Client: My target is the bacterial transcriptional regulator MraZ: MGSVTGTYEHSIDAKGRLFIPAKLREELGDTFYLAMGVDTCLAIYPQESWDRFTEKFASLPVSKSKDMRSLFANAVKCVPDSQGRIVIPQRLRTYADLEKDVVIIGVHNRAEIWSAARWNSEEEEMTPEKMAALMDSLGM

The starting design is an 80-residue minibinder: SLTVEEAFHRVSDLFLELYGDEFAELFIRFYRGYLARQMRLEREGSARAREARARLEAELQATFLRMVERLEAARRRRQQ

Computed backbone of the complex, before any changes:
Amino acid sequence: MGSVTGTYEHSIDAKGRLFIPAKLREELGDTFYLAMGVDTCLAIYPQESWDRFTEKFASLPVSKSKDMRSLFANAVKCVPDSQGRIVIPQRLRTYADLEKDVVIIGVHNRAEIWSAARWNSEEEEMTPEKMAALMDSLGM
Amino acid sequence: SLTVEEAFHRVSDLFLELYGDEFAELFIRFYRGYLARQMRLEREGSARAREARARLEAELQATFLRMVERLEAARRRRQQ
Repeated sequence: MGSVTGTYEHSIDAKGRLFIPAKLREELGDTFYLAMGVDTCLAIYPQESWDRFTEKFASLPVSKSKDMRSLFANAVKCVPDSQGRIVIPQRLRTYADLEKDVVIIGVHNRAEIWSAARWNSEEEEMTPEKMAALMDSLGM
Repeated sequence: SLTVEEAFHRVSDLFLELYGDEFAELFIRFYRGYLARQMRLEREGSARAREARARLEAELQATFLRMVERLEAARRRRQQ
């Protein structure tokens, strides 16, 4: 399975549709799953990543599986139309605070869809010290 | 040598193999911050922003390559 890569700026149209770039569609495959992300974003999982995700979920205790059931109940299997667009249901647009402008990023095992406004205000301090601390915590 | 993006994916594979999803997800979060910063600098477009962008890219490339090396060494130790 290949990696999901790239960074793209696009807009959701009046019918709630979002163009998925051809390169990204090649990486995601013919069908993929749109779901709520952990943060205020949406996630797009290739079929294989979705299957691995669901298998891991099946082994969780019932008390820990409640949030995952909500994620599954709101997930949508997507097949892009002839123009490469998918419909993003209103409930998912509301969850991720999506408006017209979005940013799509590839982060290895999935893509993420972010509100452009939230993405432009997103800040994460990436420093050599933070990466070194992570590596140290792993005994490296 | 690998680009930052290529190194990111290599590190992600190694983290998943050796330490599981939790650490791979932490690494993805750091990479997300890098992407957001690079996009802000690209949009700014000044000579100063271009220099800052290049310095961050080079620094992170070096960091990720060291991580690949250390993770590959850790994988070799597990096979012993």

How does it sit?

Consultant: Binder helix 1 runs past target His108, helix 2 covers target Ile105 and Trp119, and helix 3 rests against target Met135 and Met140. All structures and binding effects here are computed predictions, not measurements.

Client: Binder Phe15 touches target Met135 and Leu138, and binder Ile28 touches target Val107. Before I order Phe15Trp + Ile28Pro, does it hurt binding?

Consultant: Yes, predicted binding suffers, so the start remains the running best. The tryptophan trades target Met135 for Met140, and the proline only grazes target Val107. Proline may strain helix 2, or tryptophan may crowd binder Tyr19, which loses its contacts.

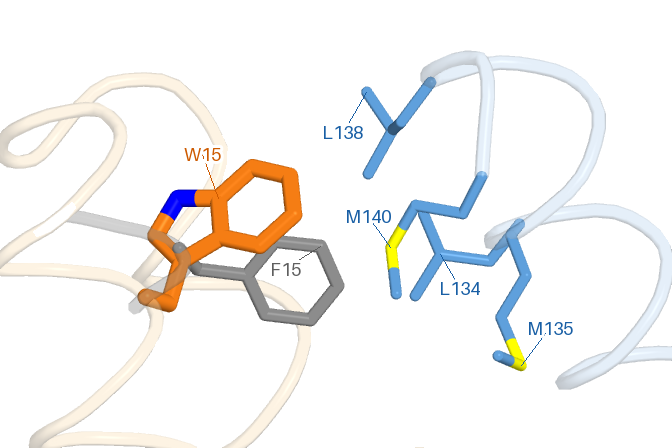
Phe15Trp beside target Met135, Leu138 and Met140, with the old side chain gray, the new one orange and target residues blue. Throughout, dashed lines are the polar contacts of just the one model drawn; a bond that most other predictions lack is treated as absent in the text.

Client: Binder Phe23 lies against target Leu134 and Leu138. How would you classify the effect of Phe23Pro?

Consultant: Predicted binding increases, making this the running best. The proline keeps only target Leu138, while binder Arg37 gains a salt bridge to target Glu125. Proline probably suits this position because it is near the start of helix 2, where no backbone NH is needed.

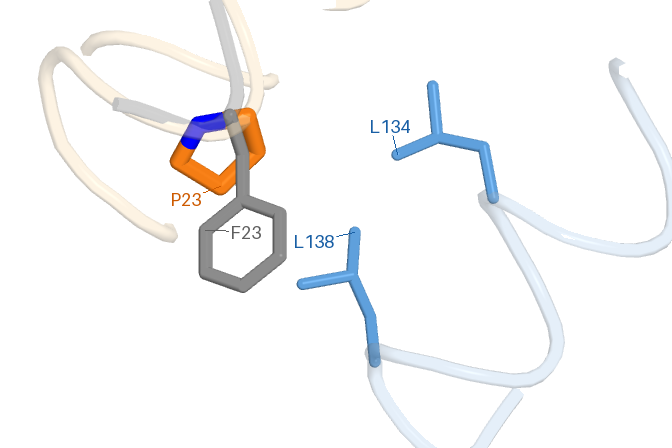
Phe23Pro beside target Leu134 and Leu138.

Client: Binder Glu25 pairs with target Arg110, and binder Arg40 hydrogen-bonds to the backbone of target Glu122. How does affinity change with Glu25Lys + Arg40His?

Consultant: Predicted affinity falls, and neither mutation is kept. The lysine finds no stable partner, and the histidine just brushes target Glu123. A positive charge near target Arg110 may be unfavorable, though either mutation could be responsible.

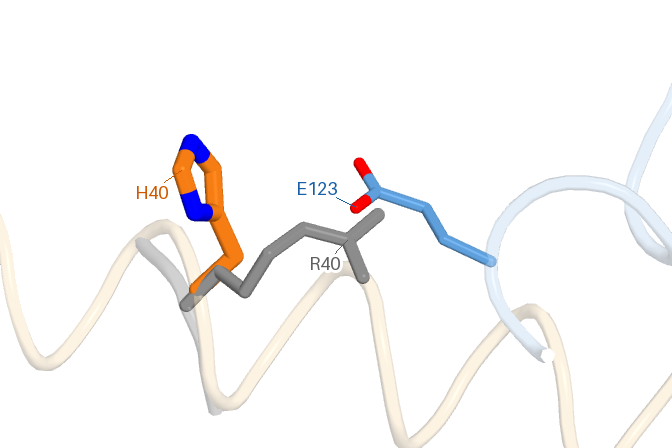
Arg40His near target Glu123, with the old binder overlaid on the new pose.

Client: Binder Tyr19 touches target Leu138 and Met140, and binder Phe27 touches target Met131. If Tyr19Lys + Phe27Ala were the only difference from the running best, would binding stay the same?

Consultant: No, it is predicted to increase, and both carry forward. The lysine hydrogen-bonds to the backbone of target Leu138 and still touches Met140. The alanine makes little contact, but binder Phe30 and Thr63 now reach target Pro128, suggesting that less bulk lets the helices settle differently.

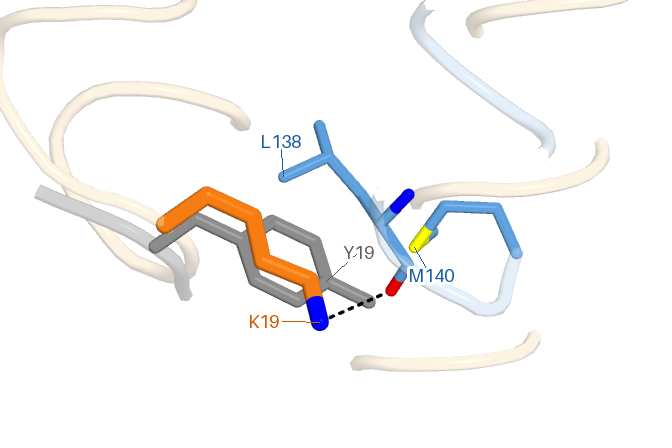
Tyr19Lys beside target Leu138 and Met140.

Client: Binder Ser12 rests on target His108. How would you characterise Ser12Ala?

Consultant: Predicted binding is essentially unchanged, so serine stays. Alanine makes the same contact, which suggests the hydroxyl adds little.

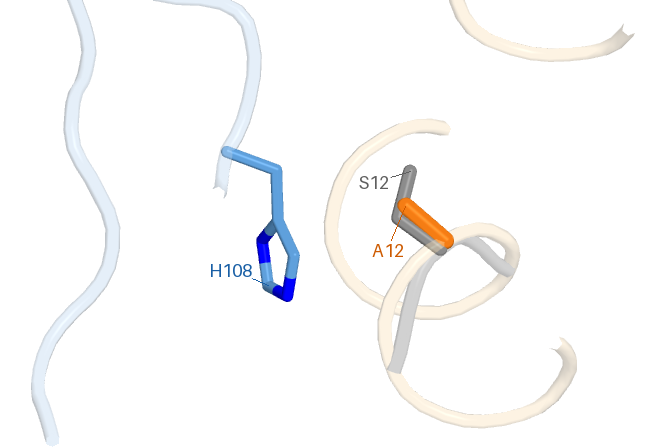
Ser12Ala beside target His108.

Client: Binder Ile28 touches target Val107, and binder Arg43 hydrogen-bonds to target Asn120. Binder Arg70 engages target Met135, Asp136 and the Met140 backbone. Is Ile28Trp + Arg43Gln + Arg70Ile harmful or helpful?

Consultant: Very harmful, by prediction, so the running best stands. The tryptophan shifts to target His108, Asn109 and Arg110, and the glutamine scarcely reaches target Glu9. The isoleucine touches both methionines but cannot form arginine's salt bridge or hydrogen bond. Lost polar anchors and added bulk may share the blame.

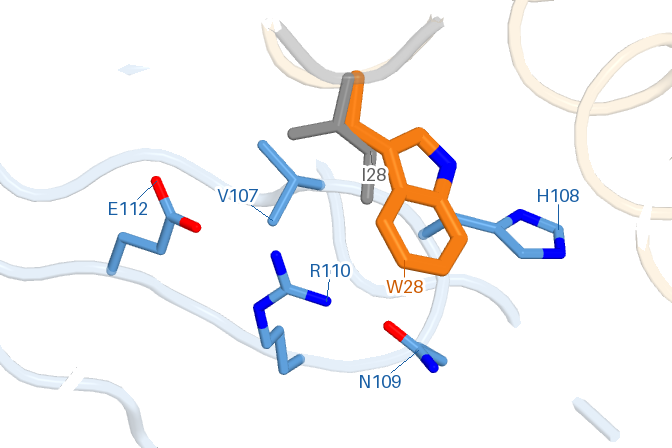
Ile28Trp among target Val107, His108, Asn109 and Arg110.

Client: Binder Asp13 leans on target His108 and hydrogen-bonds to it. Would ordering Asp13Ser cost me binding?

Consultant: No, it is predicted to be about neutral, and aspartate stays. Serine hardly reaches the histidine, so that hydrogen bond seems dispensable.

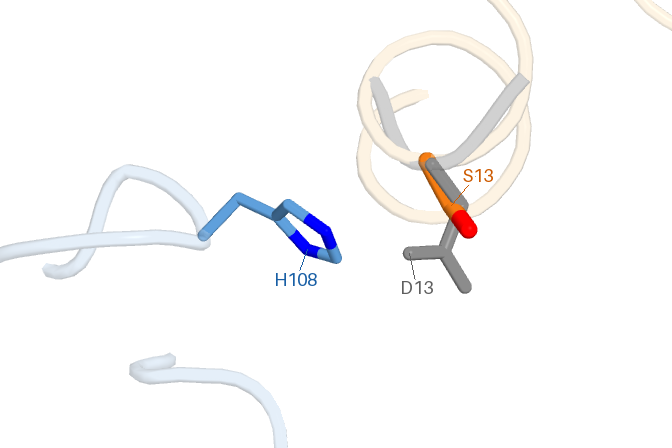
Asp13Ser beside target His108.

Client: Binder Glu5 hydrogen-bonds to the backbone of target Gly6, and binder Asp21 pairs with target Lys56. Does Glu5Asn + Asp21Met leave binding increased, decreased or unchanged?

Consultant: Greatly decreased in the prediction, so both are dropped. The asparagine only skims target Thr5, and the methionine touches target Lys56 without balancing its charge. Removing two acidic contacts is a plausible cause, but this trial cannot separate them.

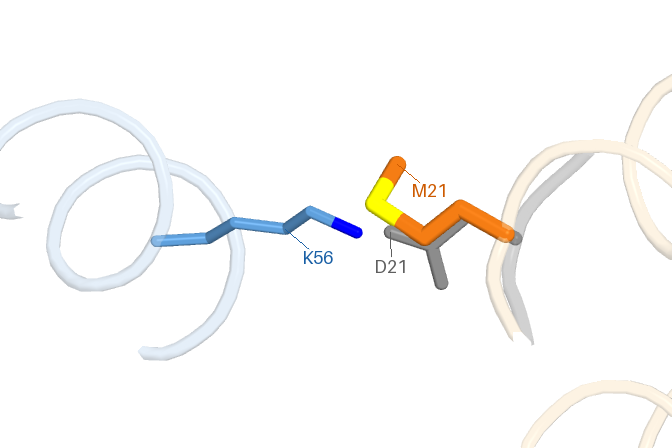
Asp21Met beside target Lys56.

Client: Binder His9 touches target Ser3 and Thr5 and hydrogen-bonds to His108. Binder Leu16 grazes target His108 and Asn109, while binder Leu60 has no lasting target contact. What does His9Ala + Leu16Glu + Leu60Thr do to affinity?

Consultant: Predicted affinity rises, and all three join the running best. The alanine still touches target His108, the glutamate hydrogen-bonds to target Asn109, and the threonine remains unengaged. Binder Tyr31 and Leu35 gain contacts with target Val107 and Thr7, although binder Glu5 loses its hydrogen bond. The new bond or the adjusted fit may explain the gain.

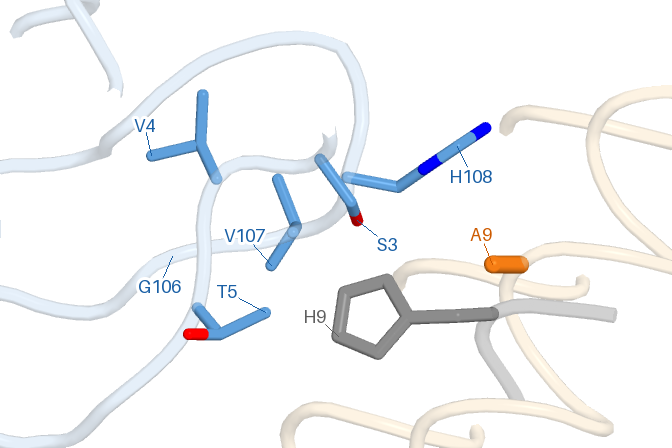
His9Ala near target Ser3, Thr5 and His108.

Client: Binder Met39 nestles among target Thr7, Glu9, Val103 and Trp119. Binder Phe15 touches target Met135 and Leu138, and binder Arg70 holds target Met135, Asp136 and Met140. Would binding stay the same with Phe15Val + Met39Gln + Arg70Tyr?

Consultant: No, it is expected to decrease, so none is kept. The valine loses steady contact, the tyrosine retains only target Met140, and the glutamine hydrogen-bonds to target Glu9 and Trp119. Those bonds apparently cannot repay the lost packing and salt bridge.

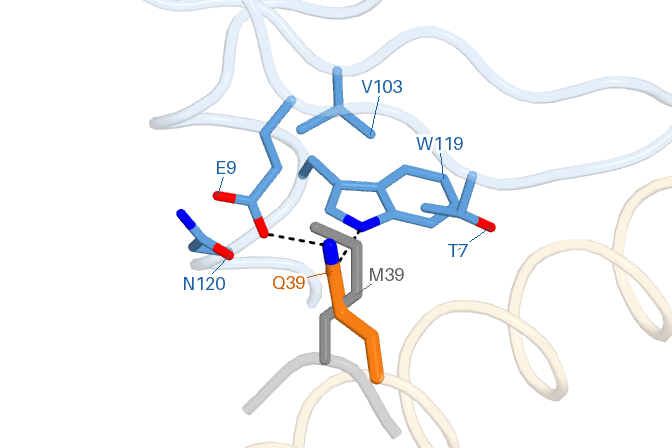
Met39Gln among target Thr7, Glu9, Val103 and Trp119.

Client: Binder Ala9 touches target His108, with binder Phe15 and Met39 placed as before. What is the outcome of Ala9Asn + Phe15Leu + Met39Gln?

Consultant: Impaired binding is predicted, and the running best stands. The asparagine touches target Ser3 and hydrogen-bonds to His108, while the leucine just brushes target Leu138. The glutamine again swaps packing for hydrogen bonds, possibly a poor trade in a partly hydrophobic pocket.

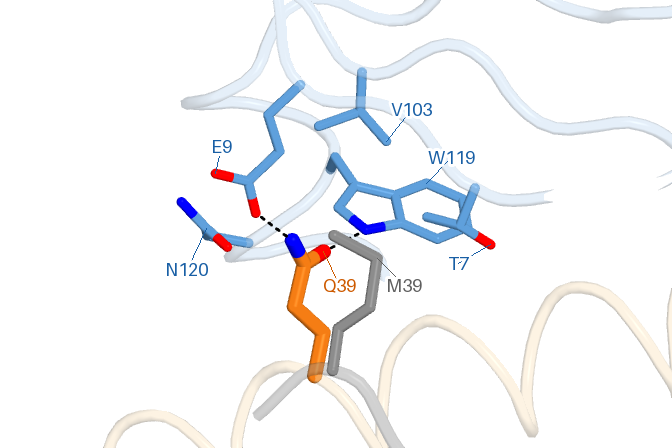
Met39Gln in this variant, with target Thr7, Glu9, Val103 and Trp119.

Client: Binder Arg40 now only skims target Trp119, Asn120 and Glu122. Is Arg40Lys harmful or helpful?

Consultant: Neither, going by the prediction, so arginine stays. Lysine has no consistent partner, but there was probably little to lose, and the charge is preserved.

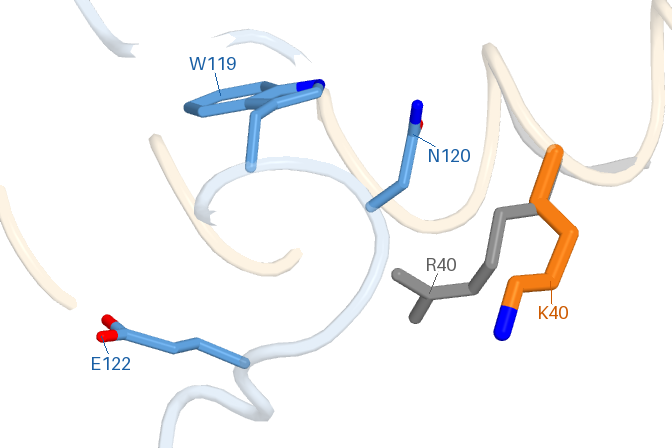
Arg40Lys near target Trp119, Asn120 and Glu122.

Client: Binder Arg32 forms salt bridges with target Asp39 and Glu112 and lies against Ile105, Trp114 and Trp119. Binder Asp13 still bonds to target His108. Before Asp13Asn + Arg32Glu goes on my order sheet, does it hurt?

Consultant: Yes, modelled binding suffers, and the pair is dropped. The asparagine preserves aspartate's contacts. The glutamate loses both bridges and target Trp114, and faces the like charge of target Glu112, making charge reversal the likelier cause.

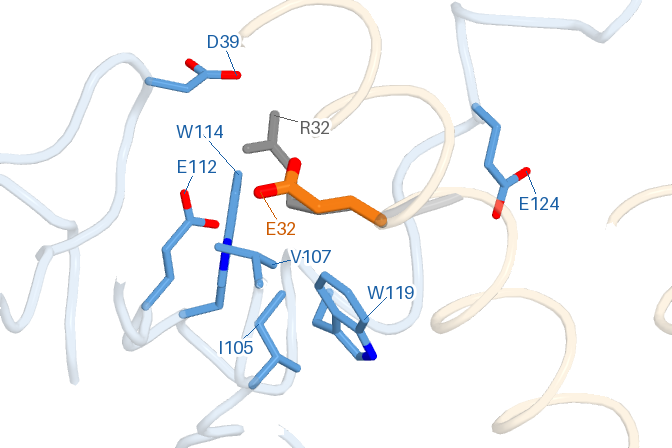
Arg32Glu among target Asp39, Ile105, Glu112, Trp114 and Trp119.

Client: Binder Asp13 and Glu25 engage target His108 and Arg110 respectively, and binder Met39 fills the pocket by target Trp119. How would you classify Asp13Thr + Glu25Trp + Met39Leu?

Consultant: Predicted binding is sharply decreased, so none carries forward. The variant cannot be placed reliably on the target, leaving no contacts to explain the result.

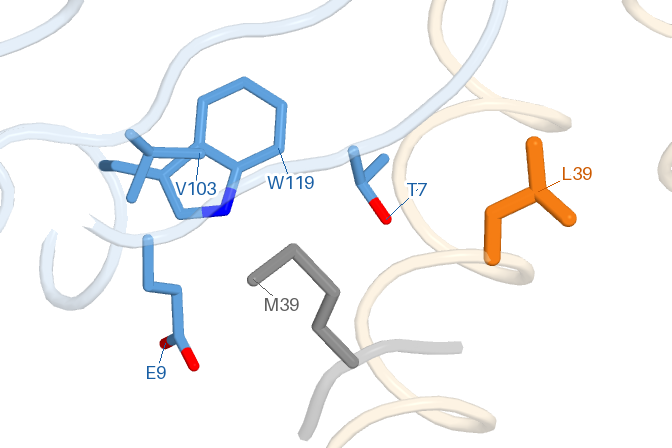
Met39Leu overlaid on the earlier design's pose, near target Thr7, Glu9, Val103 and Trp119.

Client: Binder Phe15 sits against target Met135 and Leu138. How does affinity respond to Phe15Leu alone?

Consultant: Predicted affinity holds about steady, and phenylalanine stays. Leucine makes only faint contact with target Leu138, so the ring seems optional. That points to Ala9Asn or Met39Gln in the earlier trial containing Phe15Leu.

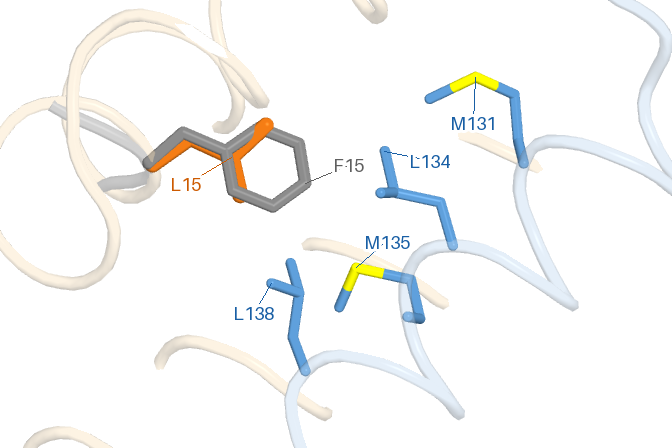
Phe15Leu near target Met131, Leu134, Met135 and Leu138.

Client: Binder Lys19 bonds to the backbone of target Leu138 and touches Met140, and binder Glu25 pairs with target Arg110. With only Lys19Leu + Glu25Ile changed, would binding remain the same?

Consultant: Yes, roughly the same by prediction, so the running best stands. The leucine touches target Met140 and the isoleucine meets target Val38, whose backbone now accepts a hydrogen bond from binder Arg32. These contacts may offset the lost polar ones.

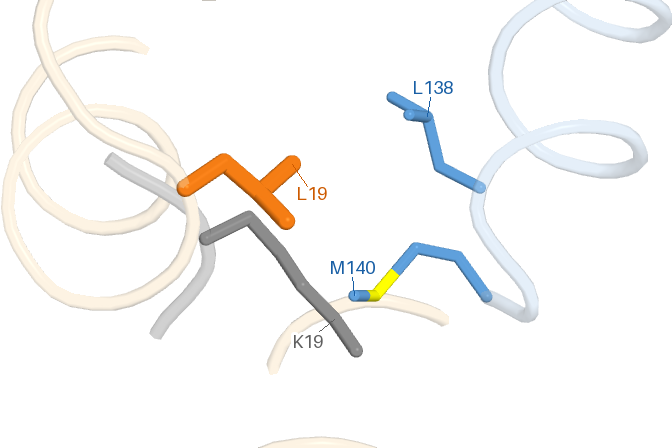
Lys19Leu beside target Leu138 and Met140.

Client: Which design is best overall?

Consultant: The one carrying His9Ala + Leu16Glu + Tyr19Lys + Phe23Pro + Phe27Ala + Leu60Thr. It is predicted to bind far better than the start, with a confidently modelled interface.

Its sequence is: SLTVEEAFARVSDLFEELKGDEPAELAIRFYRGYLARQMRLEREGSARAREARARLEAETQATFLRMVERLEAARRRRQQ

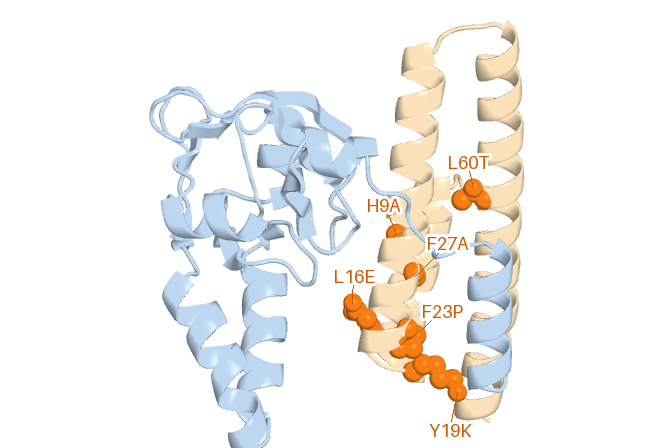
The final complex, with the target pale blue, the binder pale orange and side chains that differ from the start as orange spheres.

Client: What does this target want from a binder?

Consultant: The predictions favor hydrophobic packing along helix 2, secured by complementary charges. That means binder Ile28 on target Val107, binder Leu35 and Met39 around target Trp119, and binder Arg32 bridging target Asp39 and Glu112. They also favor an acid at binder position 21 for target Lys56, and arginine at binder position 70 for target Asp136 and the neighboring methionines. These preferences are inferred from contacts and combined mutations.

Proline at binder position 23 is favored on its own. Small side chains at binder positions 9 and 27 and polar ones at 16 and 19 are favored as parts of groups, while 12, 13, 15 and 40 tolerate modest substitutions. The predictions argue against reversing the charge at binder positions 25 or 32, placing proline or tryptophan at 28, and trading the packing of binder Met39 for hydrogen bonds.